What is the target, and how does the starting design sit on it? The target is a MarR family protein from Paenibacillus sp. yr247, possibly just one domain of it; proteins of this family typically bind DNA and regulate transcription. The binder is a 94-residue minibinder built from helices.

Target sequence: MKYGIDGIGTSHGDIIYALFKKPRLTMADISKGINKDKSTVTALVDKLVRLGYVTKERDKEDTRVVYVALTHKGSELKPIFESISKEMLDVFYLKNL

Starting binder sequence: NSFKKKILEIIKKILKLFSSDEERIERVIKAMERILEFMSDKAVKDFLKAVEPVKKEFEKLGKKANSPEEKKKLLEKFANRFAKELLEQLILSQ

In silico complex, binder last:
Amino acid sequence: MKYGIDGIGTSHGDIIYALFKKPRLTMADISKGINKDKSTVTALVDKLVRLGYVTKERDKEDTRVVYVALTHKGSELKPIFESISKEMLDVFYLKNL
Amino acid sequence: NSFKKKILEIIKKILKLFSSDEERIERVIKAMERILEFMSDKAVKDFLKAVEPVKKEFEKLGKKANSPEEKKKLLEKFANRFAKELLEQLILSQ
Repeated sequence: MKYGIDGIGTSHGDIIYALFKKPRLTMADISKGINKDKSTVTALVDKLVRLGYVTKERDKEDTRVVYVALTHKGSELKPIFESISKEMLDVFYLKNL
Repeated sequence: NSFKKKILEIIKKILKLFSSDEERIERVIKAMERILEFMSDKAVKDFLKAVEPVKKEFEKLGKKANSPEEKKKLLEKFANRFAKELLEQLILSQ
């Protein structure tokens, strides 16, 4: 089972983007949201943990459930993403006559 | 450096498919230029390689969009895809 099976190379960014919208997601939520199997998501999340962008935490009541959340380092990417996205969308602002 | 210039040219060319507002386009170019200043040469080169197929896809789609609504939706998809590619390269360059 290899991550990157769709060949686009944005899978770490997709996880971080999902966490900008909802800062705490389960591994299952991520798998469904980025349309990748669980083993691929595990590998992607584990790298994000090693790089310090996210944490993993098991649910206290159901230890099969693992939550993924942004760290401070991960959350610092949000202003960068939103600034570029907002500025690009703003080029269309007044053209909508 | 030349990789940064190529990235900025890609952004400008794509945005011109959606807008004639040169002032707003230039604001995006300046914002992106600032971000690229903090990226290593390797990260910038890898980013350029990742966005070239995105450029080709969105040039083709942008020329086919017929209504302001279609163009706005397509621009949103481009902005999200471009920003996700940027995030990926920032993450991997760690």

In the starting model, the binder lays helices 2 and 4 against the target. Near the target's C-terminal end, binder L15, R24, I25 and V28 meet M88, V91 and their neighbors, and binder R27 forms a salt bridge with target E87. Along binder helix 4, L75 touches target L89 and F92, L87 touches F20, L77 and F81, and K84 forms a salt bridge with D14. Further along, binder E88 hydrogen-bonds to target H12 and to the backbone of S11, H12 and G13.

How far can these pictures be trusted? Structures and outcomes alike are computed, and no experiment has tested them. Each step alters the template, the best design so far, and a design that comes out ahead becomes the next template.

What happens when K72F replaces a lysine on helix 4 with an aromatic ring? The design comes out ahead in the prediction, and F72 joins the template. The old lysine lies against target F92; the new phenylalanine touches both L89 and F92. An apolar ring probably suits these apolar neighbors better than a charged chain does. Elsewhere, binder F82 loses its contact with target I84.

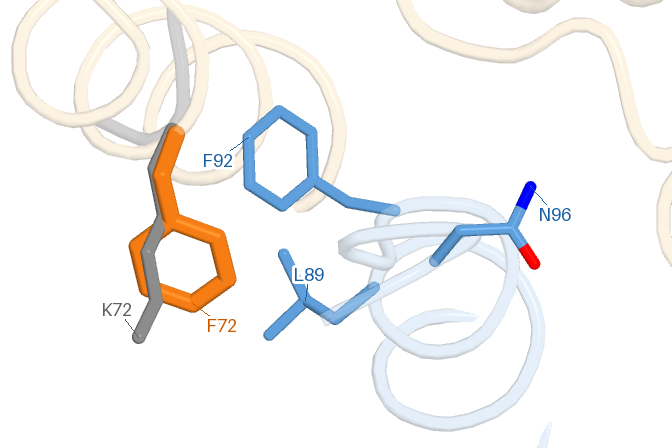
Close-up of K72F with target residues L89, F92 and N96; the old side chain is gray, the new one orange and the target's residues blue. Dashes in these pictures mark polar contacts in a single prediction; the discussion ignores those that don't recur across predictions.

What if V28L/A83D/E88Q changes helix 2 once and helix 4 twice? This one comes out far behind, so the template stays. Before the swaps, V28 touches target E87 and M88, A83 touches F81, and E88 holds the hydrogen bonds around H12. Afterwards the model finds no reliable placement, leaving no new contacts to compare. An acid at 83 is probably a poor neighbor for apolar F81, but the three swaps can't be separated.

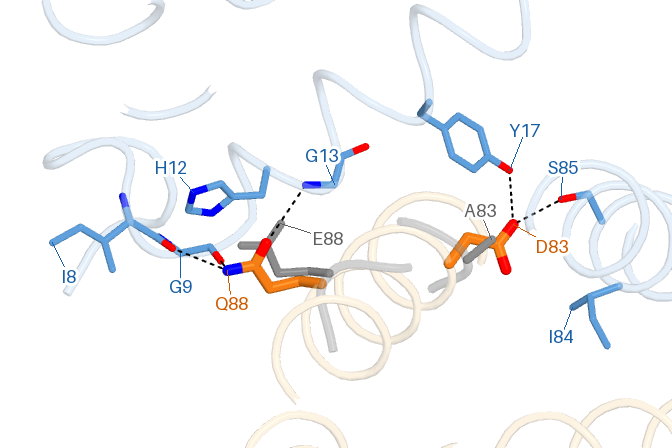
Close-up of E88Q and A83D, with target residues I8, G9, H12, G13, Y17, I84 and S85.

And F78Y/E88A/L92Q, all on helix 4? Far behind again in the prediction, with the template unchanged. F78 starts against target M88, L92 only grazes H12 and K47, and E88 bonds to the S11–G13 stretch. Alanine can't make the side-chain hydrogen bonds that glutamate makes, which may be part of the loss. The new complex has no dependable pose, so the shares of the other two swaps stay unknown.

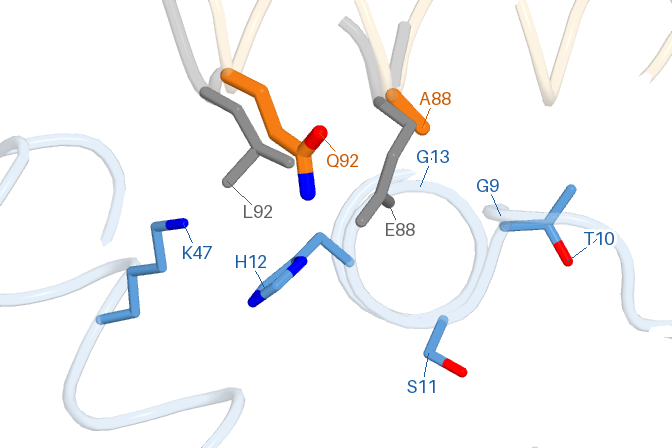
Close-up of E88A and L92Q, with target residues G9, T10, S11, H12, G13 and K47.

Does R24E/L75R/L92I, which changes charge at two contact positions, fare differently? It too lands far behind, and the template holds. Here the new contacts can be read. E24 touches target F92 instead of V91, R75 keeps F92 but loses L89, and I92 grazes H12 and K47 just as leucine did. Binder S19 also loses its hydrogen bond to the backbone of V91. A charged arginine is probably a poor replacement for leucine beside L89 and F92, though no single swap is isolated.

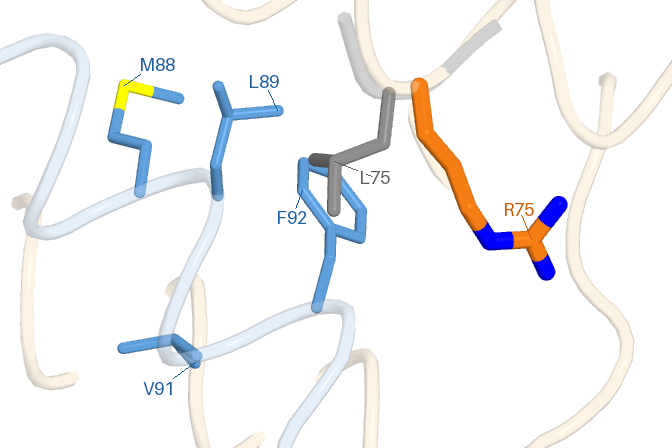
Close-up of L75R, with target residues M88, L89, V91 and F92.

What does F72V/F78Y/E88H do to the same helix? The prediction places it far behind, so nothing is carried forward. F72 had been touching target L89 and F92, F78 had M88, and E88 had its hydrogen bonds near H12. No trustworthy arrangement emerges afterwards. Valine offers less apolar surface than phenylalanine, a possible cost at 72, but the result belongs to all three swaps together.

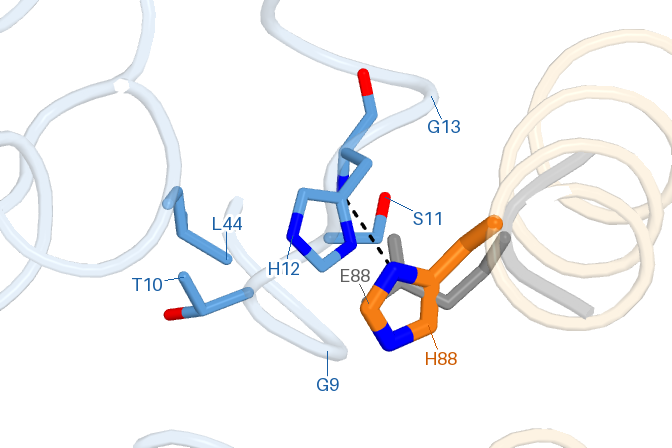
Close-up of E88H, with target residues G9, T10, S11, H12, G13 and L44.

Can R24K, a single swap on helix 2, stand in for arginine? The two designs come out level in the prediction, and the template keeps R24. Lysine touches target V91 just as arginine does, and binder F82 regains contact with I84. Both side chains are long and positively charged, which probably explains why the exchange matters so little.

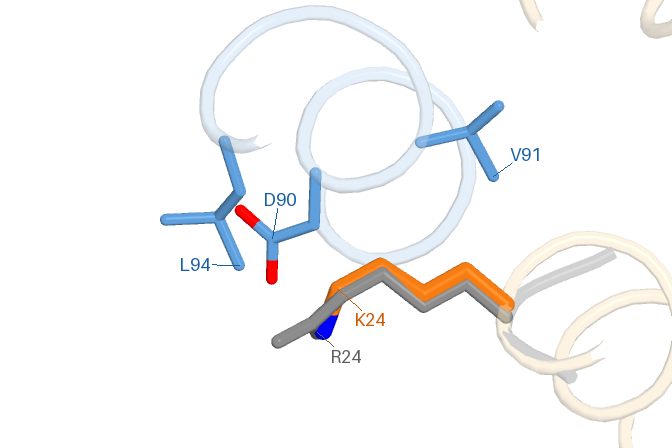
Close-up of R24K, with target residues D90, V91 and L94.

What does E88I, tried alone, say about position 88? It comes out far behind, and this time one swap carries the whole result. The template's glutamate touches target T10 and H12 and hydrogen-bonds to H12 and to the backbone of S11, H12 and G13. Isoleucine has no polar group in its side chain to replace those bonds, a likely reason for the drop. The model gives no confident placement for the new complex.

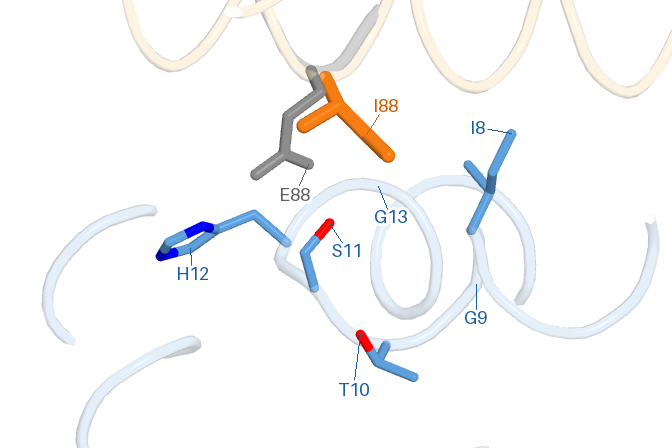
Close-up of E88I, with target residues I8, G9, T10, S11, H12 and G13.

How does L15W/E85H/E88L compare? Far behind in the prediction, leaving the template as it was. L15 on helix 1 had touched target M88 and V91, E85 had touched T10, and E88 had bonded around H12. Leucine at 88, like isoleucine, can't form side-chain hydrogen bonds, which may account for much of the loss. Without a reliable pose, the effects of W15 and H85 can't be read.

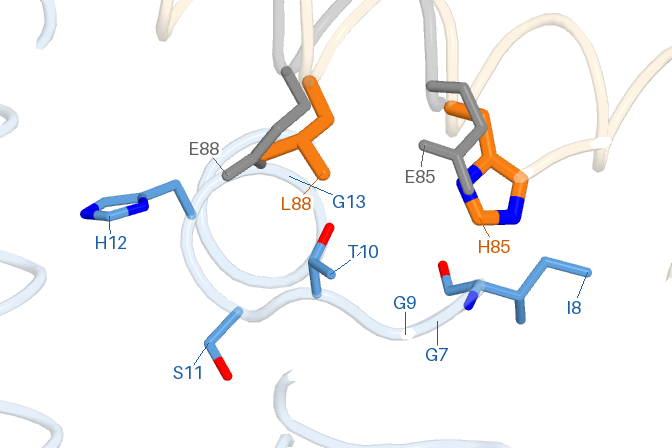
Close-up of E88L and E85H, with target residues G7, I8, G9, T10, S11, H12 and G13.

What about R24K/A83I/L92N, which brings back the lysine along with two helix 4 swaps? This design comes out ahead, and all three swaps enter the template. K24 still touches target V91. I83 reaches Y17, F81, I84 and S85 where alanine touched only F81, and N92 hydrogen-bonds to K47 where leucine merely grazed it. Since R24K alone was level, the gain probably involves 83, 92 or both; the larger apolar side chain at 83 is a plausible contributor.

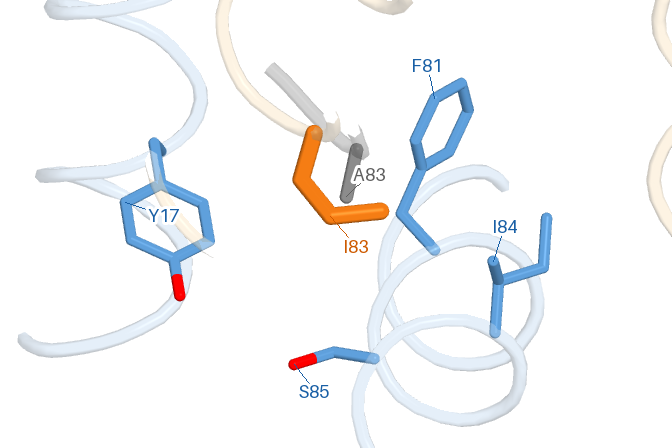
Close-up of A83I, with target residues Y17, F81, I84 and S85.

Does I91V, a slightly smaller side chain near the end of helix 4, change much? It comes out level, so I91 stays in the template. Valine keeps the contacts with target H12, L48 and Y53, and binder F18 gains one with F92. Both residues are apolar and similar in shape, which probably lets one stand in for the other.

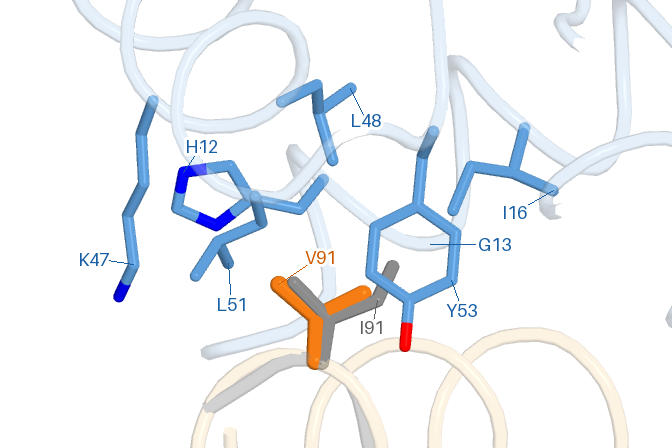
Close-up of I91V, with target residues H12, G13, I16, K47, L48, L51 and Y53.

What follows from I25P/L75I/L90D, which touches helix 2 and helix 4 together? The design falls far behind in the prediction and is set aside. P25 only grazes target V91, I75 trades L89 for F92, and D90 gives up F81 for a light touch on Y53. An acid is probably a poor substitute for leucine beside F81, though the blame can't be divided among the three.

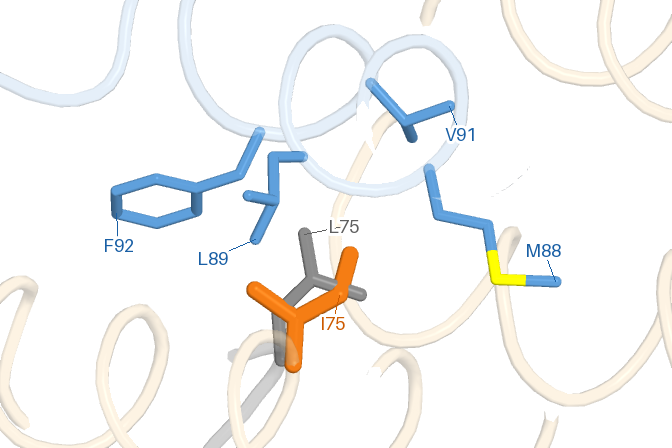
Close-up of L75I, with target residues M88, L89, V91 and F92.

Would P53I/V54W/Q94L, adding apolar bulk on helix 3 and at the C-terminus, make a difference? Yes, for the worse: it comes out far behind, and the template stays. I53 gains target Y3 and I5, W54 has no steady contact, and L94 keeps Y53 but loses L51. Meanwhile binder K84 loses its salt bridge with D14, and E88 loses its hydrogen bond to the backbone of S11. Those lost polar links may outweigh the added apolar contact, but which swap causes them is unclear.

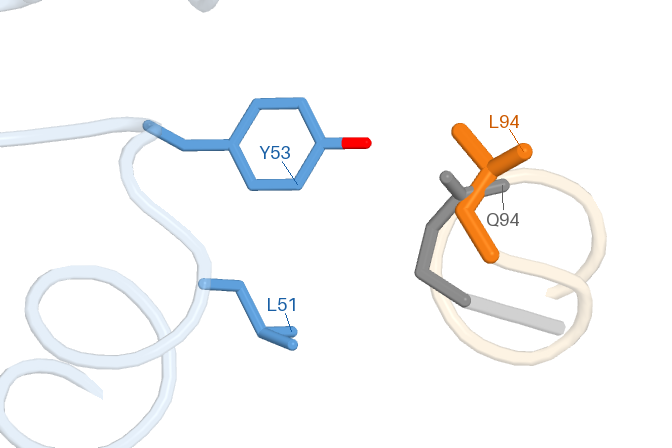
Close-up of Q94L, with target residues L51 and Y53.

How does E76D/L87K/E88R fare on helix 4? Far behind, with no change to the template. E76 had touched target L89, L87 had sat among I16, Y17, F20 and F81, and E88 had held its bonds around H12. The model no longer offers a confident pose. A charged lysine probably sits badly in the mostly apolar group around 87, yet the reversed charge at 88 arrives at the same time.

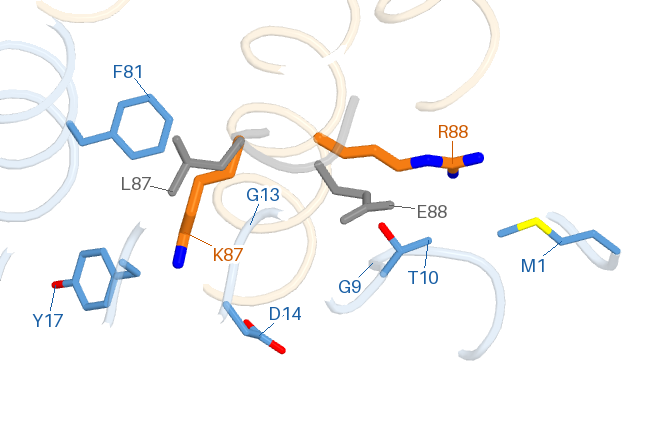
Close-up of L87K and E88R, with target residues M1, G9, T10, G13, D14, Y17 and F81.

What does L15W/V54D/E57L do, with one swap at the interface and two on helix 3? It comes out level, and the template is kept. W15 touches target M88 and V91 and adds a hydrogen bond to the backbone of M88; positions 54 and 57 have no steady contact before or after. Binder I35 loses I80, F82 loses M88 and E88 loses G9. These gains and losses may roughly cancel.

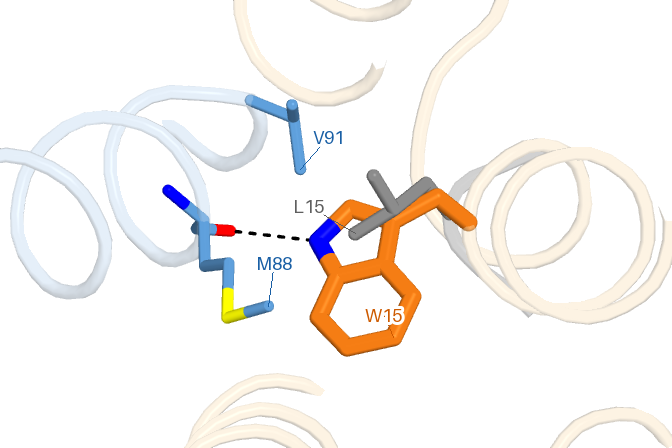
Close-up of L15W, with target residues M88 and V91.

And L61K/A79D/N80Q? The prediction puts this design ahead, so K61, D79 and Q80 join the template. D79 hydrogen-bonds to target S85 and touches S85, M88 and L89, where alanine touched only M88. Q80 touches Y17 but no longer hydrogen-bonds to it, and K61 meets nothing on the target. The new polar link to S85 is a likely contributor, though the swaps weren't tried apart.

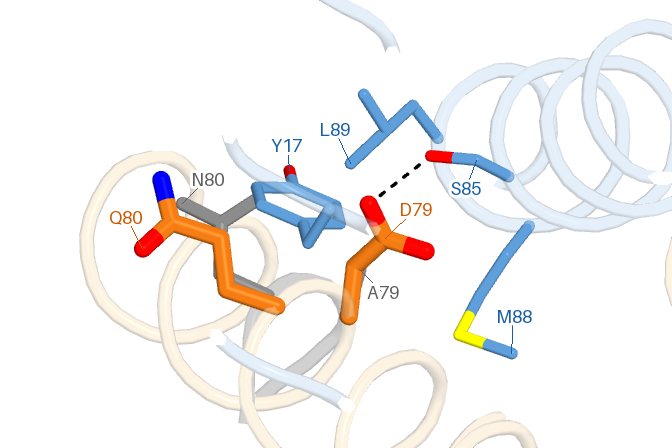
Close-up of A79D and N80Q, with target residues Y17, S85, M88 and L89.

Can E69F/K71Y/I83F put three aromatic rings on helix 4? It comes out far behind, and the template remains. E69 had no steady target contact, K71 had touched F92, and I83 had touched Y17, F81 and I84. With no dependable pose for the new design, the contacts don't show why it drops or which ring is responsible.

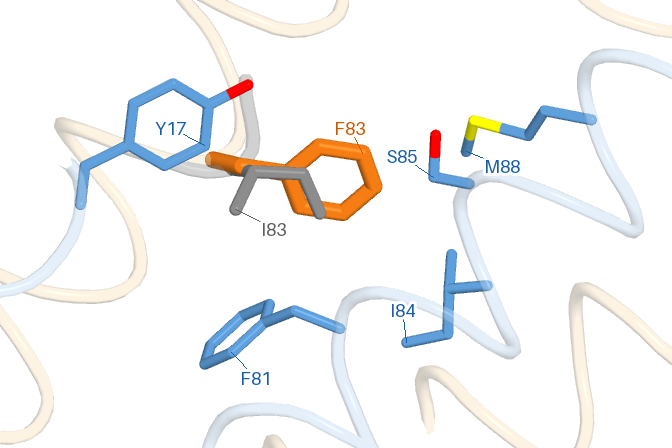
Close-up of I83F, with target residues Y17, F81, I84, S85 and M88.

What changes with L15M/P68R/L86M? Very little: the design comes out level, and its swaps are not carried forward. M15 touches target M88 instead of V91, R68 keeps F92 and M86 keeps F81. Methionine is apolar like leucine, which probably helps 15 and 86 tolerate the exchange.

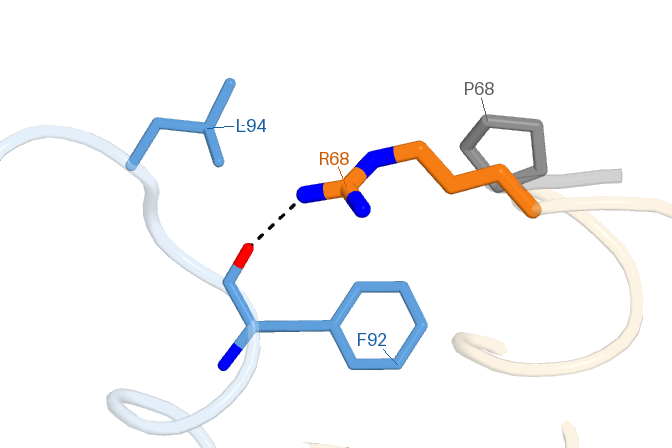
Close-up of P68R, with target residues F92 and L94.

How does I35V/K73E/F82L, trimming two apolar side chains and reversing one charge, turn out? It comes out ahead in the prediction and becomes the template. V35 keeps target I80 and I84 and adds F81, E73 has no steady contact, and L82 only grazes M88. Nearby, binder K24 now touches D90 and R27 forms a salt bridge with it. That pairing of opposite charges may help, but the contacts don't show which swap brings it about.

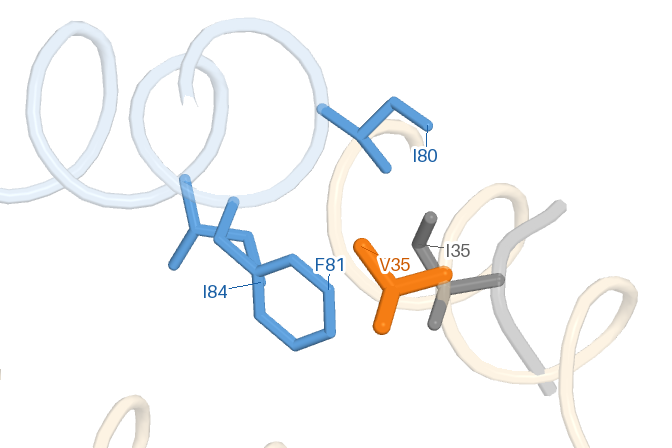
Close-up of I35V, with target residues I80, F81 and I84.

Where does this leave the design? The last template is the overall best, and it comes out far ahead of the starting design in the prediction.

Final binder sequence: NSFKKKILEIIKKILKLFSSDEEKIERVIKAMERVLEFMSDKAVKDFLKAVEPVKKEFEKKGKKANSPEEKFELLEKFDQRLIKELLEQLINSQ

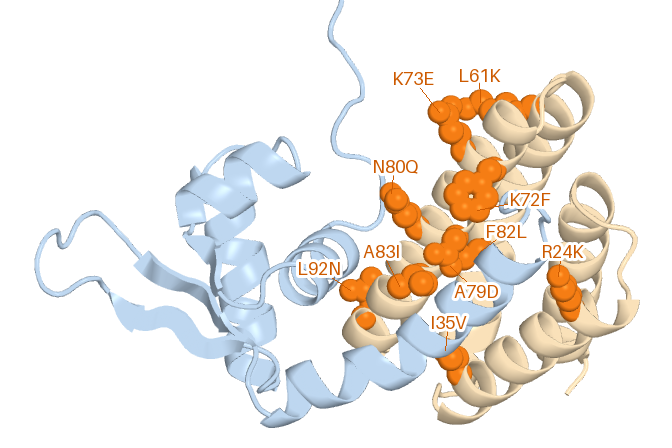
The whole final complex, with the target pale blue, the binder pale orange and the side chains that differ from the start shown as orange spheres.

What, then, does this target want from a binder? The predictions favor glutamate at binder position 88, facing target T10 to G13. Every replacement tried there comes out far behind, and isoleucine does so on its own; the other losses came with companion swaps. Along the rest of helix 4, they favor apolar side chains at 72, 75, 87 and 90, against target L77, F81, L89 and F92. Charge at 75, 87 or 90 appears only in designs that fall far behind, always in company. Position 83 seems to suit isoleucine, while aspartate and phenylalanine both appear in losing groups. At 91, valine serves as well as isoleucine.

Polar groups also have their places: aspartate at 79 beside target S85, and asparagine at 92 beside K47, both from winning groups rather than solo tests. On helix 2, a positive charge at 24 looks sensible, with lysine and arginine interchangeable when tested alone, and R27 pairs with acidic E87 and D90. Valine works at 35, and 15 accepts leucine, methionine or tryptophan in designs that are otherwise sound. The main things to avoid are losing the acid at 88 and, more tentatively, placing charge against the apolar patches.